Researcher: The target is a DUF3293 domain-containing protein from Burkholderiales: MRIDVRNPALAELYKAFGAETCVFITACNPNGVLLSDGENLKLQEQLLRELGVRSLDYLPGEGKHPTGNWPGEPSFLVFGLSLEAAKTLGRRFHQNAVVWCGSDAIPQLLILR

The starting antibody Fv, numbered sequentially along each chain, is: VH: EVKLHQSGAELVNPGASVKISCKAPGYTYDYSFTEWVKQRPGHGLEWIGEINDYYGYSNYNEKFKDKATFTADTSSNTAYMQLSSLTSDDSAVYYCAKLGFQYWGQGTTVTVSS VL: DIELTQSPSSMYASLGERVTITCKASQDLDNYLNWFQQKPGKSPKTLIYHANKLKDGVPSRFSGSGSGQDYSLIISSLEFEDMGIYYCLQDVALPFTFGGGTKLELK

Computed backbone of the complex, before any changes:
């Protein structure tokens, strides 16, 4: 998934899940501080609980920097969150950014700080 | 069916501190956020903030940032809220909640005497 | 902060009556609106989440509706045990905020 480039495969996933939005999000490495795989697994389980409370659909994935400076992070492509709710979820897990996509299937990097 | 158990009522002097506990039963809720809520008569409900029980990061309502401090002990499935520099405005019932406010504790009454 | 305005602040209703309580938000909540019931001396109890989803174990006479900035809690046929205070809560943005409450009393 590339920032600011329409992703036709994502538009097909919207149809499959009955959604008009998605966010690519992780709970790993809060505040950008690298944690162990075991610690990050526990944080990801917590994120899954938050998704389950809202009955949200998701697909597993992996987030990588374009430059390759960071190790890949286990992530989720979550369908059906509004823009504000997606930003809030990322902020609650102390993430510096999430990748948001609306109905136009054009991913956007959202800085949460 | 799921019940959060909070510590008992507190009667305290102005300027003191109090620490309220919230214990979840078993491991089912080990990795959820604990939400904290204040209720004063005639003022309804106010969200104080939340803590990530596993890693200990907190998100505070700015109104309570200098009043409340959250901690958690994952080994006992217990979250804590400490209220400092108590005044009469802090006299209230305090609740914990989990899983998106779907489960609540029984409440802890704090009374700040004059 | 997102403000939630509940109406009415209090009301009386008869057994079997249809009751509607409203919650108006200062901005779009996108259905991230929850309803709670609090009986005297008890902690709040979740009734509705995500604007219109009934929590398991809550009687089917309770329902939620609305979108955007305007939401309602509906009790289709009031029962004696429904007396209490009803609150809405938005969980779309930090800080999470509650409405001022609606006190429901039986005639």
């Amino acid at each position: 998934m590339r920032i600011d480039v329409r992703n036709p495969a994502l538009a097909e996933l919207y149809k499959a899940f009955g959604a008009e939005t998605c966010v690519f999000i992780t709970a790993c490495n809060p505040n950008g501080v690298l944690l162990s795989d075991g610690e990050n697994l526990k944080l990801q389980e917590q994120l899954l609980r938050e998704l389950g409370v809202r009955s949200l659909d998701y697909l597993p994935g992996e987030g990588k920097h374009p430059t390759g400076n960071w190790p890949g992070e286990p992530s989720f492509l979550v369908f059906g969150l509004s823009l504000e709710a997606a930003k809030t979820l990322g902020r609650r897990f102390h993430q510096n950014a999430v990748v948001w996509c609306g109905s136009d299937a054009i991913p956007q990097l959202l800085i949460l700080r | 069916e799921v019940k959060l158990h909070q510590s008992g009522a507190e009667l305290v002097n102005p300027g003191a501190s109090v620490k309220i506990s919230c214990k979840a039963p078993g491991y089912t809720y080990d990795y959820s956020f604990t939400e904290w809520v204040k209720q004063r008569p005639g003022h309804g409900l106010e969200w104080i903030g939340e803590i990530n029980d596993y890693y200990g990061y907190s998100n505070y309502n700015e109104k309570f940032k200098d009043k409340a401090t959250f901690t958690a002990d994952t080994s006992s499935n217990t979250a804590y809220m400490q209220l400092s520099s108590l005044t009469s405005d802090d006299s209230a019932v305090y609740y914990c909640a989990k899983l998106g406010f779907q489960y609540w504790g029984q409440g802890t009454t704090v009374t700040v005497s004059s | 902060d997102i403000e939630l305005t509940q109406s009415p602040s209090s009301m009386y209703a008869s057994l079997g009556e249809r009751v509607t309580i409203t919650c108006k938000a200062s901005q779009d909540l996108d259905n991230y609106l929850n309803w709670f019931q609090q009986k005297p001396g008890k902690s709040p109890k979740t009734l509705i989440y995500h604007a219109n989803k009934l929590k398991d174990g809550v009687p089917s006479r309770f329902s939620g509706s609305g979108s955007g900035q305007d939401y309602s809690l509906i009790i289709s046929s009031l029962e004696f045990e429904d007396m209490g205070i009803y609150y809405c809560l938005q969980d779309v943005a930090l800080p999470f905020t509650f409405g001022g409450g609606t006190k429901l009393e039986l005639k």

Modeller: All structures and effects here are computed predictions, not measurements, and real binding may differ.

Researcher: What happens with heavy-chain tyrosine 31 to glutamine and asparagine 52 to tyrosine?

Modeller: Predicted affinity decreases. In CDR-H1, Tyr31 lies against the target's helical Lys42 and Gln46, with a backbone hydrogen bond to the latter, whereas glutamine only grazes them. In CDR-H2, the new tyrosine meets target Leu43, Gln46 and Phe93 but lacks asparagine's hydrogen bond to Gln46. Either loss could be responsible.

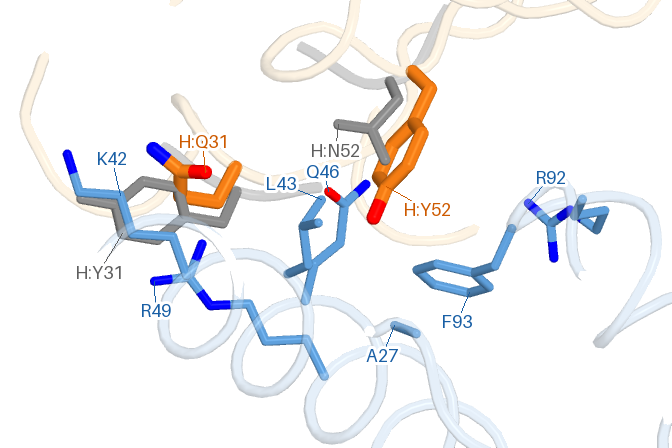
Heavy-chain tyrosine 31 to glutamine and asparagine 52 to tyrosine near target Lys42 and Gln46, with old side chains gray, new ones orange and target residues blue. Only one of the repeated predictions is pictured each time, with dashes for its possible hydrogen bonds; the text counts only contacts that most of the models share.

Researcher: And heavy-chain phenylalanine 33 to tyrosine with glycine 100 to alanine?

Modeller: The predicted effect is negative. Phe33 in CDR-H1 rests against target Glu50, Arg92 and Phe93, while Gly100 in CDR-H3 brushes target Val53. The mutant cannot be placed reliably, so its contacts offer no explanation.

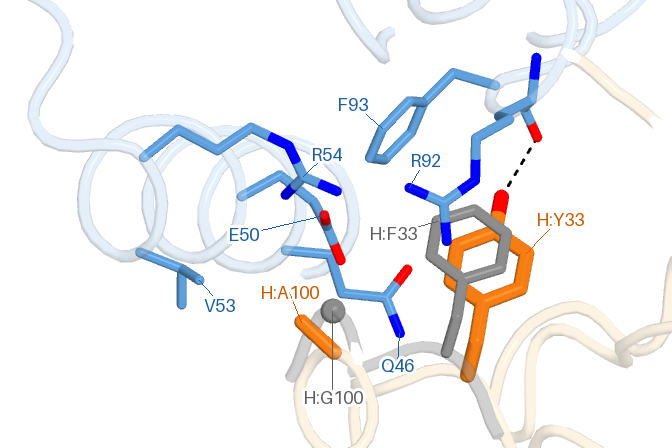
Heavy-chain phenylalanine 33 to tyrosine and glycine 100 to alanine, with target Val53, Arg92 and Phe93.

Researcher: What about heavy-chain leucine 99 to aspartate?

Modeller: Computed binding is about the same. This CDR-H3 leucine hardly reaches target Val53, and aspartate forms a salt bridge with target Arg49. The cost of stripping water from the charges may cancel the gain. The starting sequence remains the working design.

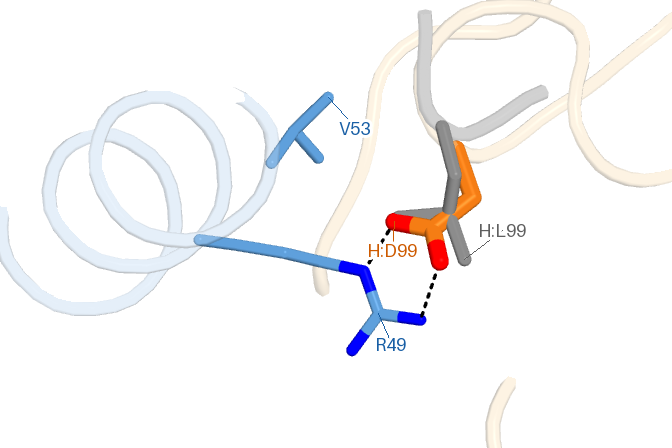
Heavy-chain leucine 99 to aspartate beside target Arg49 and Val53.

Researcher: How does heavy-chain tyrosine 57 to methionine fare with light-chain leucine 94 to tyrosine?

Modeller: Predicted binding is stronger, and this becomes the working design. In CDR-H2, flexible methionine keeps contact with target Pro30 and His94 and adds Phe93. In CDR-L3, tyrosine covers target Thr88 and Arg92 as leucine does, and also reaches Arg91. Broader packing may help, though neither substitution can be credited alone.

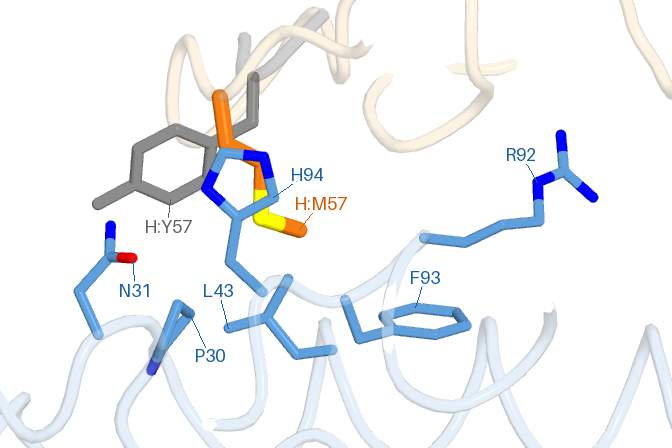
Heavy-chain tyrosine 57 to methionine among target Pro30, Phe93 and His94.

Researcher: Suppose we take heavy-chain tyrosine 54 to glutamate and light-chain aspartate 91 to tyrosine?

Modeller: Computed binding goes down. Position 54 in CDR-H2 trades ring packing on target Glu39 and Lys42 for a salt bridge to Lys42. Position 91 in CDR-L3 does the reverse, giving up its salt bridge with target Arg54 for packing. That original charge pair may matter, but the effects cannot be separated.

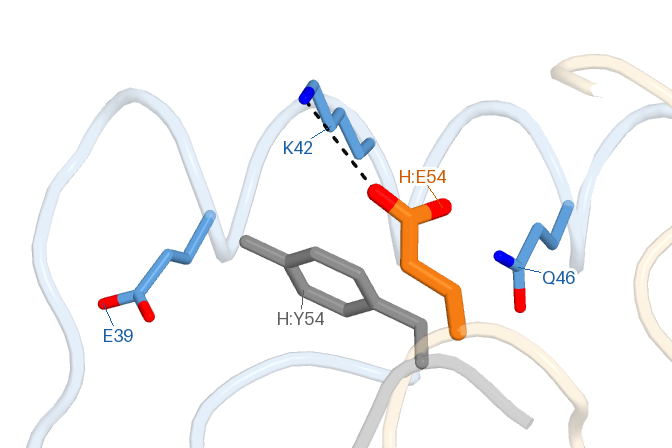
Heavy-chain tyrosine 54 to glutamate near target Glu39 and Lys42.

Researcher: What do light-chain alanine 93 to leucine and tyrosine 94 to glutamate do?

Modeller: They weaken predicted binding. Leucine touches target Glu84, just as alanine does. Glutamate pairs with target Arg92 but loses tyrosine's contact with Arg91. Since heavy-chain Glu35 and Glu50 already pair with that Arg92 in the starting design, another acid may crowd it with negative charge.

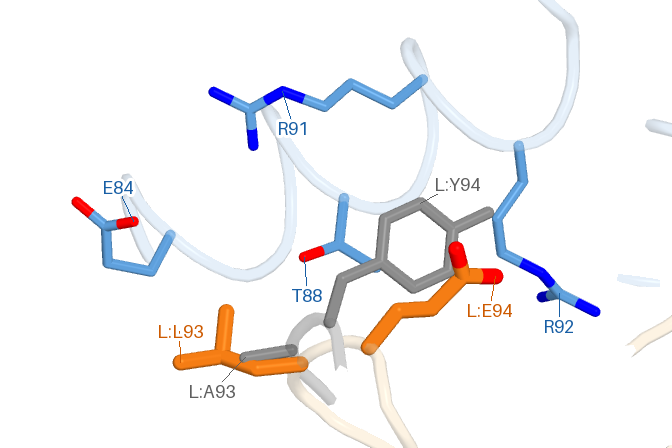
Light-chain alanine 93 to leucine and tyrosine 94 to glutamate, with target Glu84, Arg91 and Arg92.

Researcher: And heavy-chain tyrosine 55 to proline with light-chain tyrosine 49 to leucine?

Modeller: Predicted affinity holds steady. Proline in CDR-H2 gives up packing on the target's loop residues Pro30 and Leu35, only skimming Leu43. Leucine, in the framework, loses tyrosine's contact with target Val53. Those contacts may be dispensable, or a new backbone hydrogen bond from heavy-chain Tyr54 to target Gln46 may compensate.

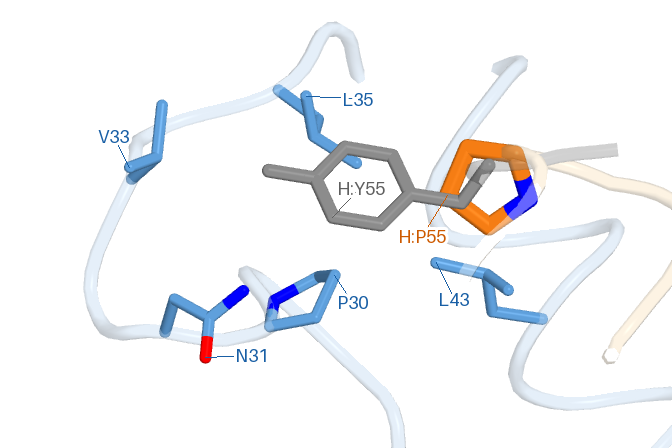
Heavy-chain tyrosine 55 to proline near target Pro30, Leu35 and Leu43.

Researcher: What about heavy-chain tyrosine 31 to valine and methionine 57 to glutamate?

Modeller: The predicted effect is neutral. Valine touches target Arg49 instead of hydrogen bonding to Lys42 and Gln46. Glutamate retains target His94 but leaves Pro30 and Phe93. The contacts don't explain why these losses are tolerated.

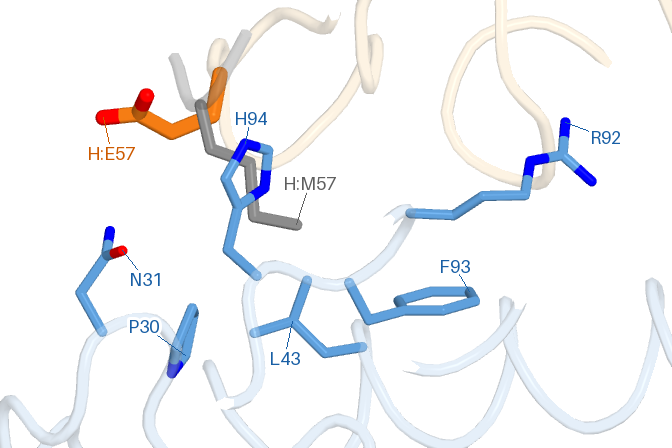
Heavy-chain methionine 57 to glutamate with target Pro30, Phe93 and His94.

Researcher: How about heavy-chain glycine 100 to asparagine?

Modeller: Predicted affinity increases, so the working design takes this substitution. Glycine makes no lasting target contact, whereas asparagine hydrogen bonds to target Glu50. The heavy chain's own Glu50 also regains packing against target Arg92. An amide can both donate and accept hydrogen bonds, which probably suits this charged patch.

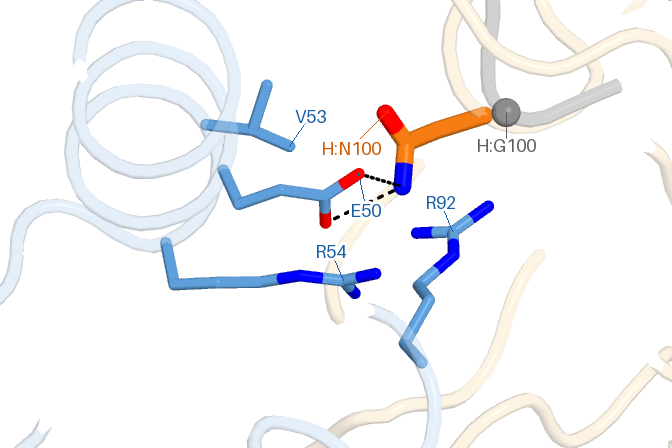
Heavy-chain glycine 100 to asparagine near target Glu50 and Arg92.

Researcher: What does heavy-chain phenylalanine 33 to tyrosine do alone?

Modeller: Computed binding goes down sharply. Tyrosine hydrogen bonds to the backbone of target Arg92, but the packing on target Phe93 disappears. Heavy-chain Tyr55 shifts off target Pro30, and light-chain His50 loses its hydrogen bond to target Arg54. Accommodating the hydroxyl seems to disturb the wider interface, which may also explain the earlier mutant containing it.

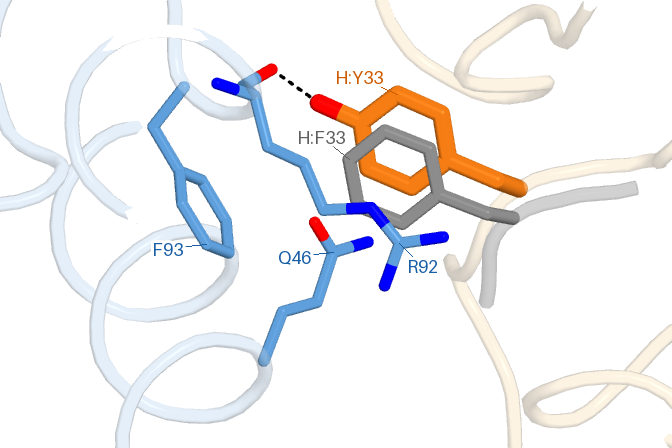
Heavy-chain phenylalanine 33 to tyrosine beside target Arg92 and Phe93.

Researcher: And light-chain tyrosine 32 to tryptophan?

Modeller: Predicted binding barely changes. Both rings lie against target Arg54 and Ala85, and tryptophan also reaches Leu81. This CDR-L1 position appears to have room for more bulk without rewarding it.

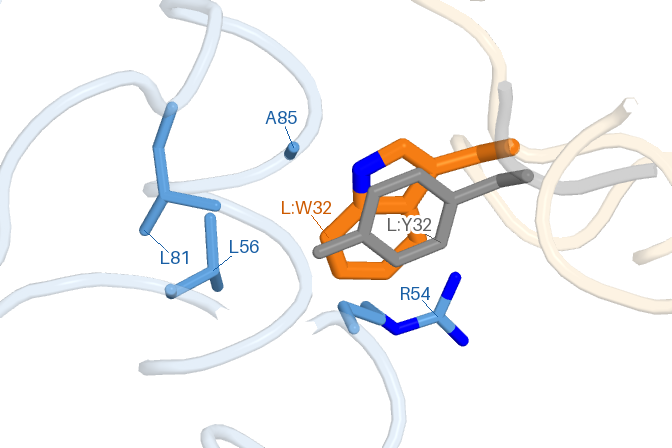
Light-chain tyrosine 32 to tryptophan with target Arg54, Leu81 and Ala85.

Researcher: What about light-chain tyrosine 49 to phenylalanine?

Modeller: Computed affinity stays level. Either ring rests on target Val53, so the hydroxyl seems unnecessary against this nonpolar side chain. The working design keeps tyrosine.

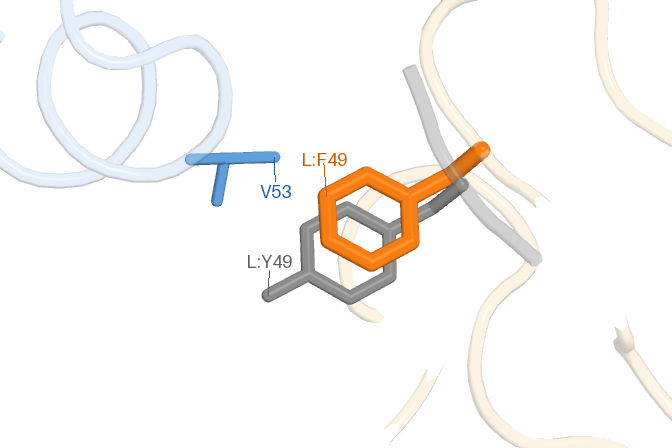
Light-chain tyrosine 49 to phenylalanine against target Val53.

Researcher: How do heavy-chain tyrosine 31 to tryptophan and light-chain aspartate 30 to glutamate fare?

Modeller: Predicted binding is weaker. Tryptophan lies on target Arg49, abandoning Lys42 and the backbone bond to Gln46. Glutamate in CDR-L1 keeps aspartate's contacts with target Ser82 and adds a side-chain hydrogen bond. Light-chain His50 also loses its bond to target Arg54. The cause is unclear, since valine at heavy-chain 31 shifts similarly in a neutral mutant.

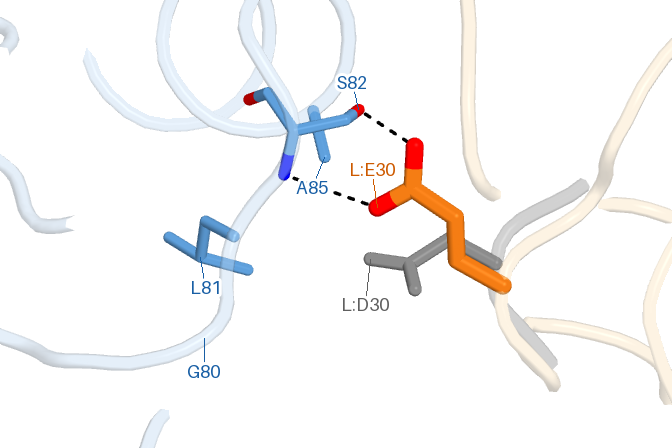
Light-chain aspartate 30 to glutamate beside target Ser82.

Researcher: And heavy-chain tyrosine 54 to phenylalanine with light-chain tyrosine 94 to leucine?

Modeller: Computed binding is essentially unchanged. Phenylalanine keeps target Glu39 and Lys42 and adds Leu43. Leucine, the starting residue, drops target Arg91 but retains Thr88 and Arg92. Unless the substitutions offset each other, neither tyrosine is essential.

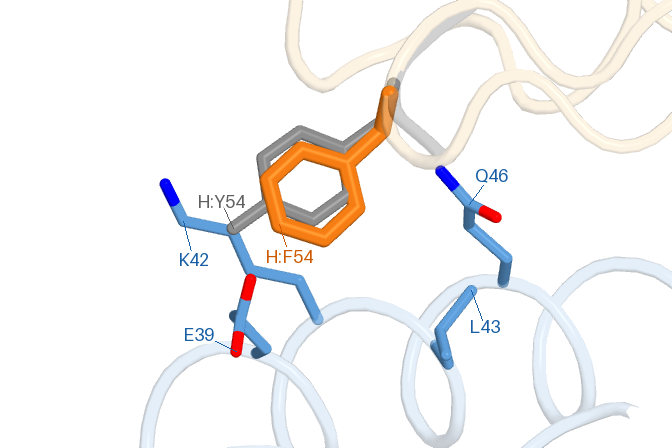
Heavy-chain tyrosine 54 to phenylalanine near target Glu39, Lys42 and Leu43.

Researcher: What happens with heavy-chain tyrosine 31 to aspartate and light-chain valine 92 to isoleucine?

Modeller: The predicted effect is positive, and both enter the working design. Aspartate preserves the packing on target Lys42 and the backbone bond to Gln46, while forming salt bridges with Lys42 and Arg49 along that helix. Isoleucine in CDR-L3 keeps valine's contact with target Ala85 and backbone bond to Thr88, and extends to Glu84. Charge matching and fuller packing could each contribute.

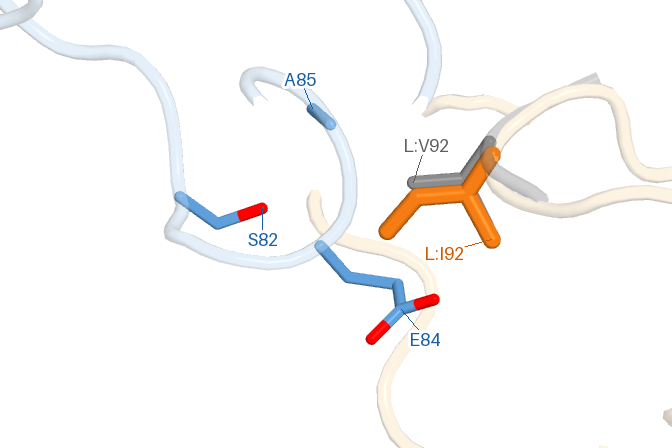
Light-chain valine 92 to isoleucine with target Glu84 and Ala85.

Researcher: What about heavy-chain tyrosine 55 to phenylalanine and serine 58 to glycine?

Modeller: Predicted affinity is much as before. Phenylalanine stays on target Leu35 but exchanges Pro30 for Glu39, Lys42 and Leu43. Position 58 in CDR-H2 bonds to target His94 through its backbone, which glycine does equally well.

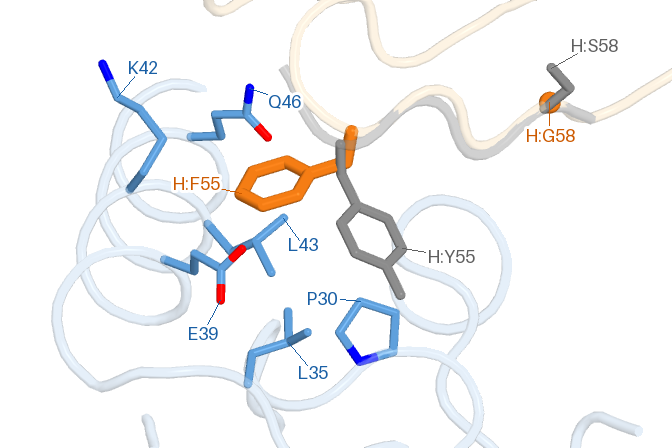
Heavy-chain tyrosine 55 to phenylalanine and serine 58 to glycine, with target Pro30, Leu35 and Leu43.

Researcher: And heavy-chain serine 58 to lysine with leucine 99 to glutamate?

Modeller: Computed binding shows no clear change, so neither is kept. Lysine maintains the backbone bond to target His94. Glutamate loses leucine's contact with target Arg49 and finds no steady partner. Heavy-chain Asp31 also lets go of target Lys42, so that salt bridge may not be essential.

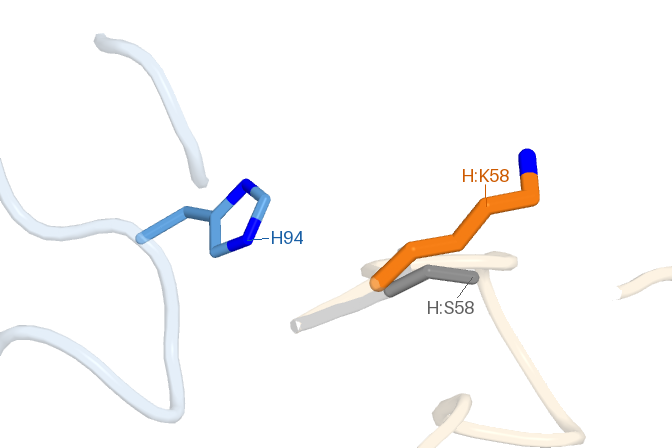
Heavy-chain serine 58 to lysine beside target His94.

Researcher: Which design is best overall?

Modeller: The one with heavy-chain Asp31, Met57 and Asn100 and light-chain Ile92 and Tyr94. Its predicted binding is far stronger than the start's, with a confidently modelled interface. Its sequence is: VH: EVKLHQSGAELVNPGASVKISCKAPGYTYDDSFTEWVKQRPGHGLEWIGEINDYYGMSNYNEKFKDKATFTADTSSNTAYMQLSSLTSDDSAVYYCAKLNFQYWGQGTTVTVSS VL: DIELTQSPSSMYASLGERVTITCKASQDLDNYLNWFQQKPGKSPKTLIYHANKLKDGVPSRFSGSGSGQDYSLIISSLEFEDMGIYYCLQDIAYPFTFGGGTKLELK

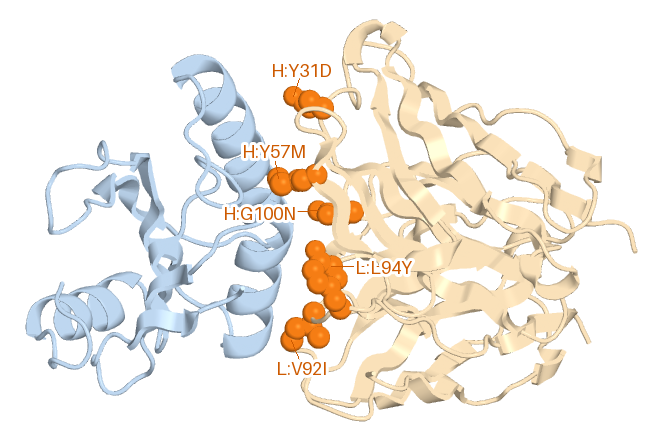
The final complex, with the target pale blue, the binder pale orange and side chains that differ from the start as orange spheres.

Researcher: What does this target want from a binder?

Modeller: The predictions favor an interface built around target Arg92 and Phe93, with phenylalanine at heavy-chain 33 against both and heavy-chain Glu35 and Glu50 balancing the arginine. Asparagine at heavy-chain 100 supplies a polar partner, bonding to target Arg92 in the final model, though earlier to target Glu50.

Along the target helix from Lys42 to Arg54, they favor short polar or acidic side chains: heavy-chain Asp31 and Asn52, and light-chain Asp91. Elsewhere they favor packing, with heavy-chain Met57 near target Phe93 and light-chain Ile92 and Tyr94 along the Glu84 to Arg92 helix. These preferences come from paired substitutions, so each is tentative. Heavy-chain 55, 58 and 99 and light-chain 32 and 49 appear tolerant.

The clearest thing to avoid is tyrosine at heavy-chain 33. Be wary too of adding another acid beside target Arg92 or removing the one facing Arg54, since a new contact alone does not ensure stronger predicted binding.